The target, an arginine transport system substrate-binding protein from Gallaecimonas: MRKAVWLGLLYCCTWGLAAADEVSGAGRPLVFGTEATYPPFEYRDDASQLVGIDIDVAHAVCELLQRPCIIIEHPFDSLLDELEDGELDAVIAALDISSRYDNSIRFSDPYYRNSAVYVTLKDATDRYAKSGYIGVQNGSSHQQYLIDQRQWQLTSYDDLNGALNELRAGRISAIFVDAAVANAWLSDPANKDLRLMGSPIRDLRYFGRGMGIALSRGERSDALLDAINKALAKLREDKSLDHILSHYLQVH

The starting design, a 65-residue minibinder: MREVIVYVPIPLFPSEAAAEAFLREFARGEARRYRRSDGGDAVSGVARSVADGRRILEEHVRPAD

Here is the predicted structure of the unmutated complex.
């Protein structure tokens, strides 16, 4: 039916231009990289399904661009290398928009603005928590922030489940992390032994630009970045982004 | 082994039958319906590789004939 009537449509319809030869959005999937150990942004739920803010945002972007998604899990510290190598079209992994990445990386407009906070053991005093090593995710803005503060001893971890284990073992005294992640931890009954230390921190050099989708440079990637930014604007305008964020950022 | 997850928004299928055929492709229990928290619907499945995911998409989510 569709191929058989293409000639007729070109002559009769003001909408008929180029319909026969256009590649649909289903022709080329968008390939995203992430690391599914970072609730509420990307994680496995109780049924082992990949879920979270970043998963819903990626899928909503793909829907608006009329393309399927492929989502690949990688270690966090390898995501940008995989992007630069062309294995991924984009990375969505709770990445803070930052100039500390080289000029080969571009970020979308922000889809979430976060703050950072310390987490310690519920029974620890603030004095104890400040006296030891602070755990951070390796390669994160949190790591760089604490390095630049010059008043902390640091231990970095490939993912923060390792940091939680070390906190409970007493080998580190606190963890510095996105406030949304800390709150997700504290909402889990398994983590009743944890508490926040101090108030959330915002510092525009590290956390104030928001989280963005990362792409490499290049003509194709620049066109894709423009399309992603238009999709994000649509998701803000129709409140879809607000619904995604409020669903995952539950307040106790 | 890294997981490769293929996700297709429901509106991209030419029919509900095409969506059901896609579900059967990903081996029993590996593909499922995914509902986004904003209300969007999709089907997802786990592929063996990116190349395998692209092949499956070409077979089931092709432009209308």
């Amino acid at each position: 039916m569709r191929k058989a009537v293409w000639l007729g449509l070109l002559y009769c319809c003001t909408w008929g231009l180029a319909a026969a030869d256009e590649v649909s959005g289903a022709g080329r999937p968008l390939v995203f990289g992430t690391e599914a150990t970072y609730p509420p942004f990307e994680y496995r739920d109780d049924a082992s399904q990949l879920v979270g803010i970043d998963i819903d945002v990626a899928h909503a972007v793909c829907e608006l661009l009329q393309r399927p998604c492929i989502i690949i899990e990688h270690p966090f510290d390898s995501l940008l290398d995989e992007l630069e190598d062309g294995e991924l079209d984009a990375v969505i992994a709770a990445l803070d928009i930052s100039s500390r990445y080289d000029n080969s990386i571009r970020f979308s407009d922000p889809y979430y603005r976060n703050s950072a906070v310390y987490v310690t053991l519920k029974d620890a005093t603030d004095r104890y928590a400040k006296s030891g090593y602070i755990g951070v995710q390796n390669g994160s803005s949190h790591q760089q922030y604490l390095i630049d503060q010059r008043q902390w001893q640091l231990t970095s971890y490939d993912d923060l489940n390792g940091a939680l284990n070390e906190l409970r073992a007493g080998r580190i005294s606190a963890i510095f992390v996105d406030a949304a992640v800390a709150n997700a931890w504290l909402s889990d009954p398994a983590n009743k032994d944890l508490r926040l230390m101090g108030s959330p921190i915002r510092d525009l050099r590290y956390f104030g630009r928001g989280m963005g989708i990362a792409l490499s440079r290049g003509e194709r990637s620049d066109a894709l970045l423009d399309a992603i930014n238009k999709a994000l604007a649509k998701l803000r305008e129709d409140k879809s982004l607000d619904h995604i964020l409020s669903h995952y950022l539950q307040v106790h | 082994m890294r997981e490769v997850i293929v996700y297709v928004p429901i509106p991209l299928f030419p029919s509900e039958a095409a969506a059901e055929a896609f579900l059967r492709e990903f081996a029993r229990g590996e593909a499922r319906r995914y509902r986004r928290s904003d209300g969007g619907d999709a089907v997802s499945g786990v592929a063996r590789s990116v190349a395998d995911g692209r092949r499956i998409l070409e077979e089931h989510v092709r432009p209308a004939d």

The site combined a strand edge with neighboring helices. The binder's first strand formed backbone hydrogen bonds with target Cys69, Ile71 and Glu73. Its second strand lay against the target helix bearing Asp56, His59 and Glu63, and the following loop reached target Ser240, Ile244 and His247. Its second helix covered target Pro29, Pro68, Ile70 and Ile72. All structures and outcomes here were computed, and none was tested by experiment.

The first design, S37A+D65A, ranked higher and became the parent sequence, the one on which subsequent changes were made. Binder Ala37, in the loop after the second strand, gave up serine's side-chain hydrogen bond to target Asp56 but kept the backbone one, and rested on target Ile244 as well as His247. Binder Asp38 gained a hydrogen bond to target Ser240, while the terminal Asp65 had only grazed the target. A methyl group may have suited this partly nonpolar spot, though neither change was tested alone.

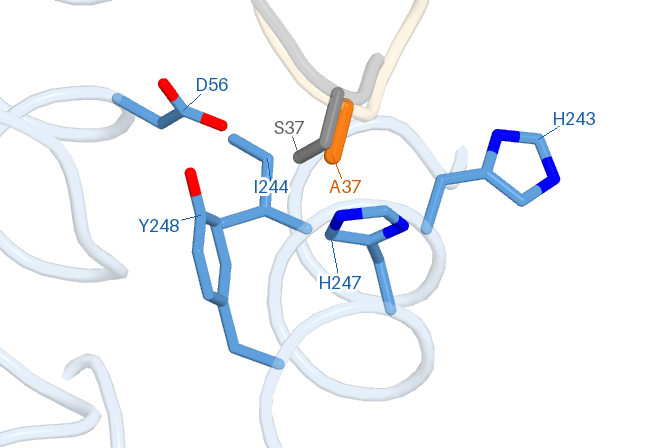
S37A near target Asp56, Ile244 and His247, with the old side chain gray, the new one orange and target residues blue. In every panel, a dashed line is a polar contact in that particular model; only those that persist from model to model count as bonds in the text.

R36E+V50S ranked far lower and was discarded. In the binder's second strand, Arg36 had lain across target Asp56, His59 and Ala60 and formed a salt bridge with Glu63. Glutamate held no lasting contact, plausibly repelled by the two acids. Binder Ser50, in the second helix, lost most of valine's packing against target Ile72, and the binder shifted position.

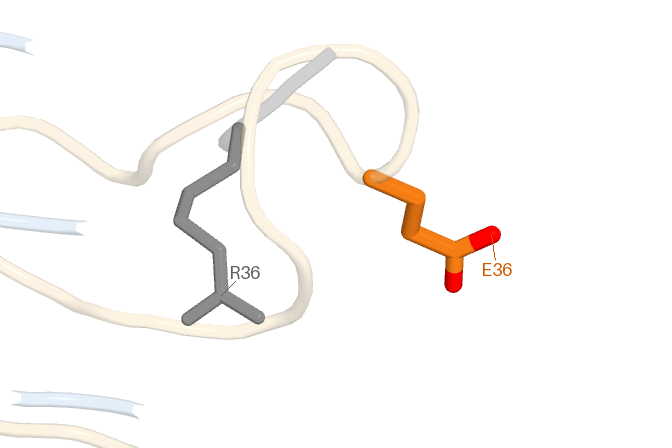
R36E, with the old binder overlaid on the new pose and no target residue near enough to draw.

With E3R+A42D, the modelled interaction got weaker, and the parent sequence stayed. On the binder's first strand, the salt bridge from Glu3 to target Arg44 gave way to two positive charges side by side. Third-strand Asp42 gained a hydrogen bond to target His59, but hydrogen bonds to target Leu50 and Ser240 disappeared elsewhere. The cost could not be assigned to either change alone.

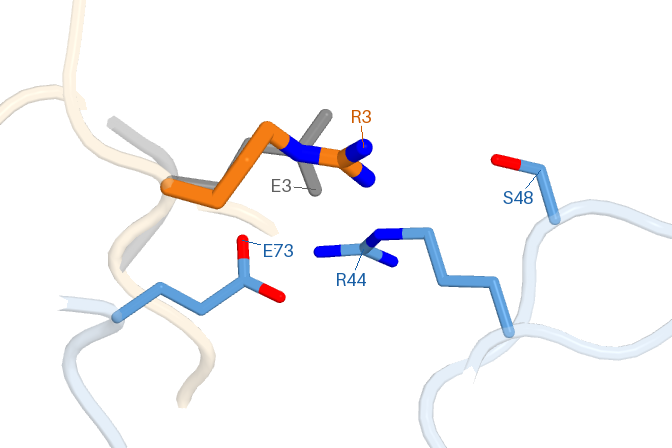
E3R beside target Arg44, Ser48 and Glu73.

L12I+V61A left the ranking about level and was not kept. Both positions lay in binder loops. Ile12 retained leucine's contacts with target Gln66 and Pro68 but not Arg67, and binder Ala61 no longer reached target Ala26. The lost contacts apparently mattered little.

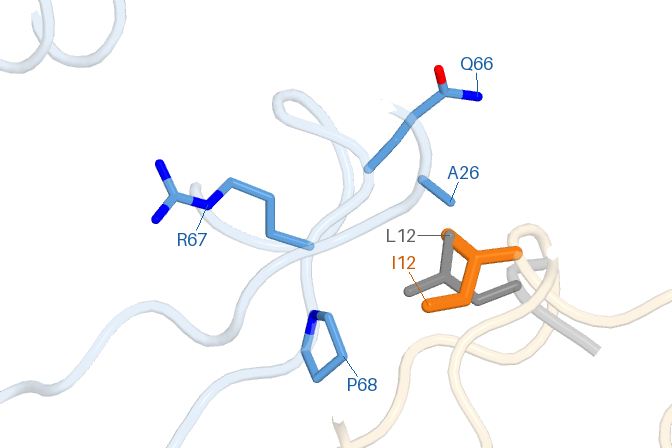
L12I with target Ala26, Gln66, Arg67 and Pro68.

P9V+R36N brought a large predicted loss and was dropped. Val9, on the binder's first strand, kept proline's contact with target Glu63 but lost His59. Binder Asn36, shorter than arginine and uncharged, merely brushed the target. The binder moved, and its Tyr34 lost a hydrogen bond to target Asp56. Losing arginine's reach and charge was a likely contributor, even with no repulsion introduced.

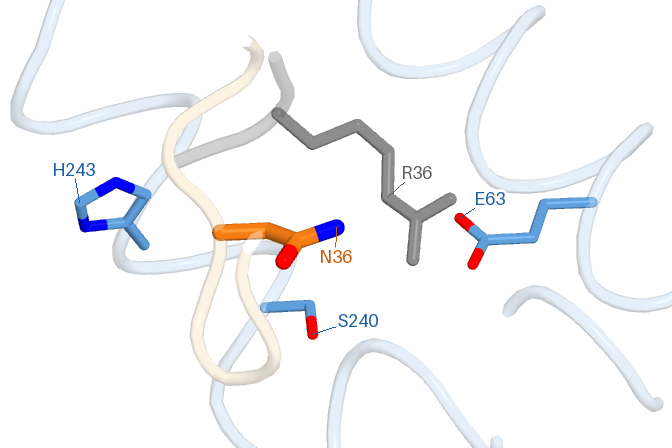
R36N near target Glu63, Ser240 and His243, with the old binder overlaid on the new pose.

R32H+R36E was computed to be strongly unfavorable and was set aside. Binder Arg32, also on the second strand, had rested on target Gln49 and hydrogen-bonded to the backbone of Ala47. Neither replacement kept a stable contact, and the pose altered. Every design that removed binder Arg36 thus fared badly, although each carried a second change.

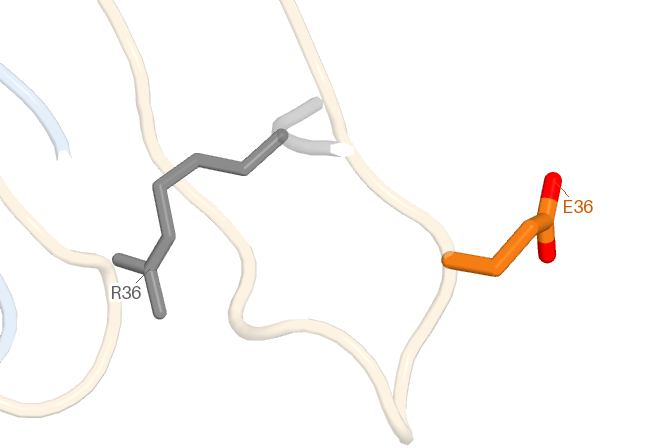
R36E, with the old binder superimposed on the new pose and no target residue within drawing range.

E3A+A42L made no appreciable difference to the prediction and was not adopted. Binder Ala3 lost the salt bridge to target Arg44 while its backbone paired with target Glu73, and binder Leu42 leaned on target His59 as alanine had. The salt bridge appeared dispensable, unless the two changes offset each other.

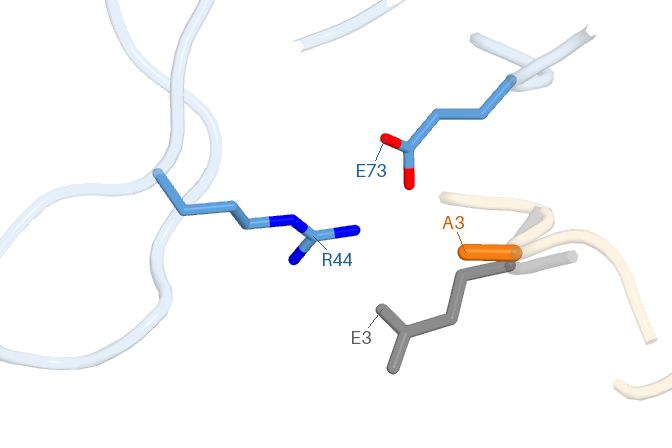
E3A next to target Arg44 and Glu73.

Y34W+A37D made the modelled interaction much weaker and was rejected. Tyr34, on the binder's second strand, had fitted against target Gln49, Ile55 and His59 and hydrogen-bonded to Asp56. Tryptophan, bulkier and lacking the hydroxyl, made only glancing contacts as the binder shifted. Binder Asp37 found a hydrogen bond to target His247 but lost alanine's hold on Asp56 and Ile244. Either the larger ring or an acid placed near target Asp56 could have been responsible.

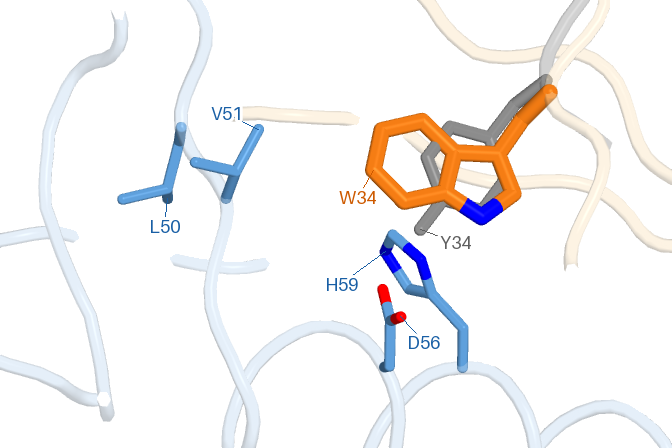
Y34W among target Leu50, Val51, Asp56 and His59, with the old binder overlaid on the new pose.

For R32F+D38E the predicted loss was large, so the parent sequence stood. Binder Phe32 could not reproduce arginine's hydrogen bond and scarcely met target Gln49. In the binder loop, the longer Glu38 hydrogen-bonded to target His243 instead of Ser240 and left Ile244. The binder settled differently, and its first strand lost contacts too, suggesting that the disturbance had spread.

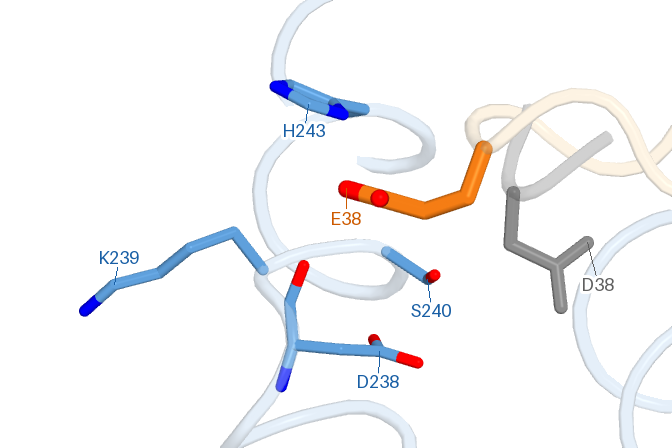
D38E near target Asp238, Lys239, Ser240 and His243, with the old binder superimposed on the new pose.

A42D+S44R ranked far below the parent sequence and went no further. On the binder's third strand, Asp42 traded packing against target His59 for a hydrogen bond, while the new arginine, like the serine before it, only skimmed the target around Gln49. Hydrogen bonds to target Ala47 and Ser240 were lost elsewhere, but the contacts did not readily explain so large a fall.

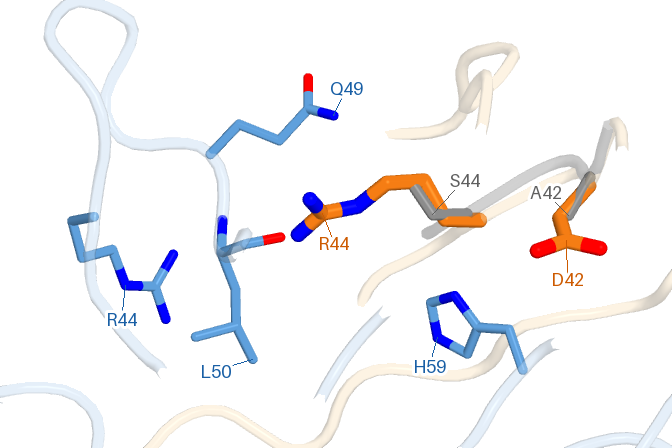
Binder changes S44R and A42D with target Arg44, Gln49, Leu50 and His59.

E3R+Y7G was computed to be favorable and became the parent sequence. Tyr7, on the binder's first strand, had touched target Ile55, His59, Cys69 and Ile71 and hydrogen-bonded to the backbone of Leu50. Glycine kept only the backbone pairing with target Cys69. Binder Arg3 again faced the like charge of target Arg44, while lying against Glu73 and pairing with its backbone. Since E3R had earlier accompanied a loss, Y7G was the likelier source of the gain. Removing the ring perhaps let the second strand settle, as binder Tyr34 now packed against target Asp56.

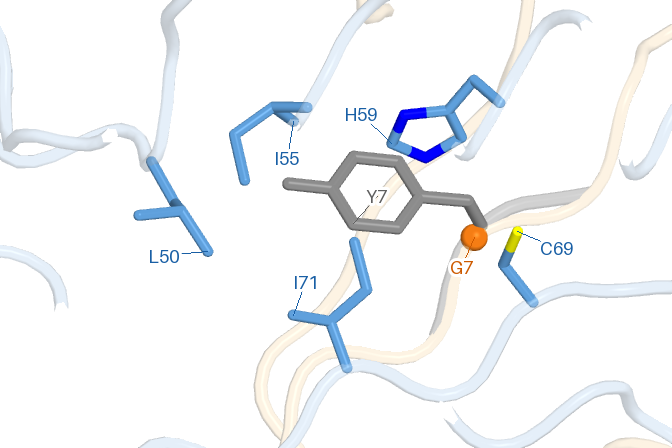
Y7G with target Leu50, Ile55, His59, Cys69 and Ile71.

P11S+A42D gave a predicted gain, and both changes were carried forward. Binder Ser11, in a loop, hardly reached target Glu63, much like proline. Binder Asp42 rested on target His59, which alanine by then only grazed, and binder Arg32 gained a hydrogen bond to the backbone of target Leu50, although some other contacts lapsed. A42D had appeared in two unfavorable designs while binder Tyr7 also lay on that histidine, so its effect may have depended on the room left by glycine, or on its partner change.

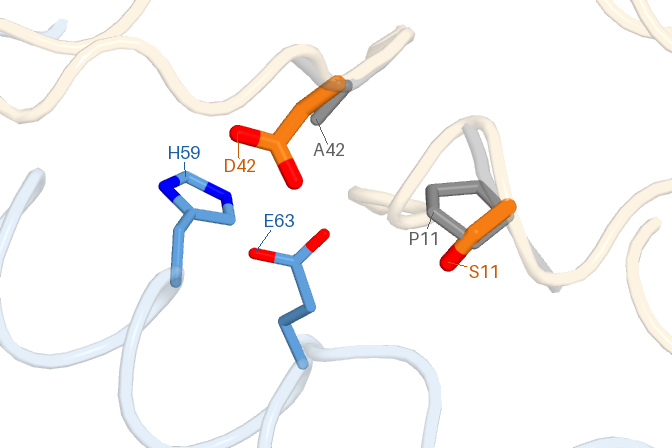
A42D and P11S with target His59 and Glu63.

After I5V+R54K the modelled interaction was essentially unchanged, and the parent sequence was retained. Val5, on the binder's first strand, preserved both the contact with target Leu50 and the backbone pairing with Ile71. Lys54, in the binder's second helix, stayed on target Pro29 and added Ile70. These chemically similar replacements seemed to do much the same work.

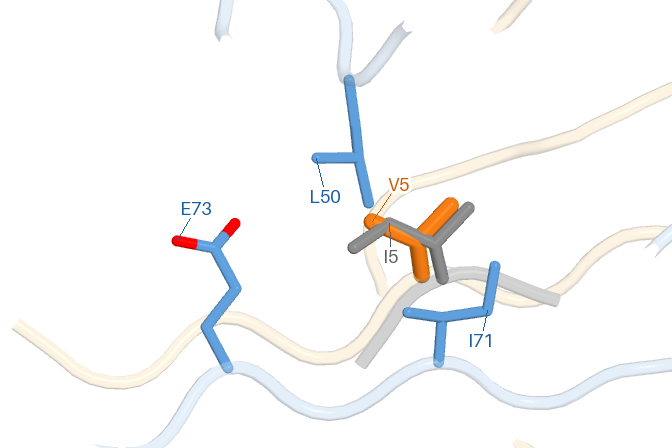
I5V beside target Leu50, Ile71 and Glu73.

G7Y+V61M ranked much lower and was not retained. The restored binder Tyr7 met target His59 and Ile71 again, and binder Met61 reached target Pro68 where valine had made no lasting contact. Binder Arg32, however, lost its hydrogen bond to target Leu50. The result fitted the idea that a ring at position 7 cost more than its packing returned, although methionine may have shared the blame.

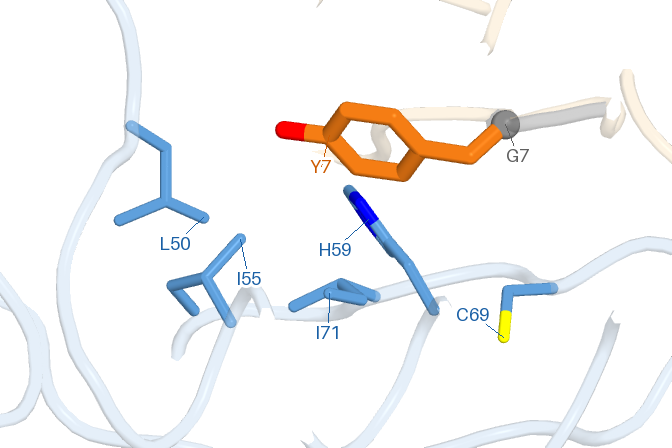
G7Y with target Leu50, Ile55, His59, Cys69 and Ile71.

P9M+R32M was computed to be highly unfavorable and was discarded. Binder Pro9 had lain against target Glu63, and binder Arg32 had engaged target Gln49 and Leu50. The variant could not be placed reliably on the target, so no new contacts could be read. Loss of proline's rigidity or of arginine's hydrogen bonding was a possible cause.

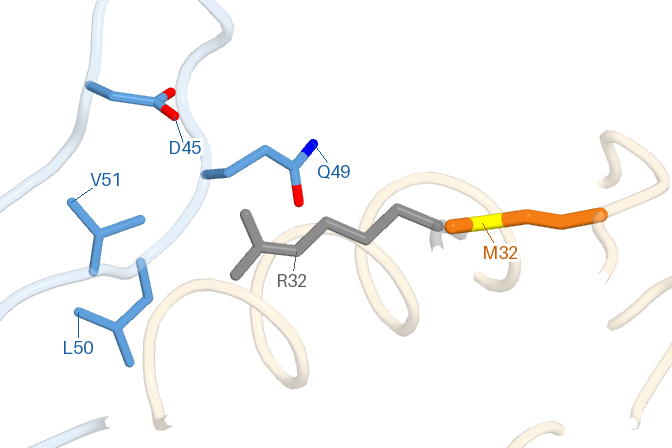
R32M near target Asp45, Gln49, Leu50 and Val51, with the variant overlaid on the earlier design's pose.

The best design overall carried E3R+Y7G+P11S+S37A+A42D+D65A. It ranked far higher than the start, and its interface was predicted with confidence.

Its sequence: MRRVIVGVPISLFPSEAAAEAFLREFARGEARRYRRADGGDDVSGVARSVADGRRILEEHVRPAA

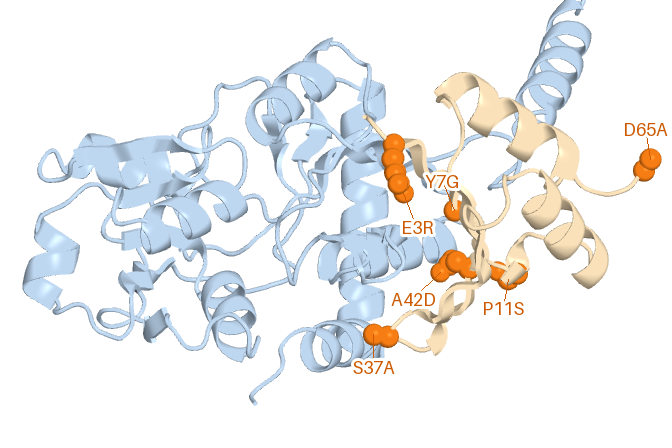
The whole final complex, with the target pale blue, the binder pale orange and side chains that differ from the start as orange spheres.

For this target, the predictions favored a binder strand paired through the backbone at positions 3, 5 and 7 with target Glu73, Ile71 and Cys69. Position 3 did not need an acid, position 5 accepted isoleucine or valine, and designs did better with glycine than tyrosine at position 7. On the second strand, they favored a long, positive Arg36 reaching target Glu63, Tyr34 hydrogen-bonding to target Asp56 and Tyr248, and Arg32 donating a hydrogen bond to the target backbone. In the next binder loop, a small Ala37 and a short Asp38 suited the target helix around Ile244. Nonpolar binder Leu12, Val50 and Leu57 covered the surface around target Pro68, Ile70 and Ile72, while binder Asp42 on target His59 featured in a gain only after Y7G.

The changes to avoid, with the caution that all were tested in pairs, were replacement of binder Arg32, Arg36 or Pro9, larger side chains at 34 or 38, an acid at 37, arginine at 44, serine at 50 and methionine at 61.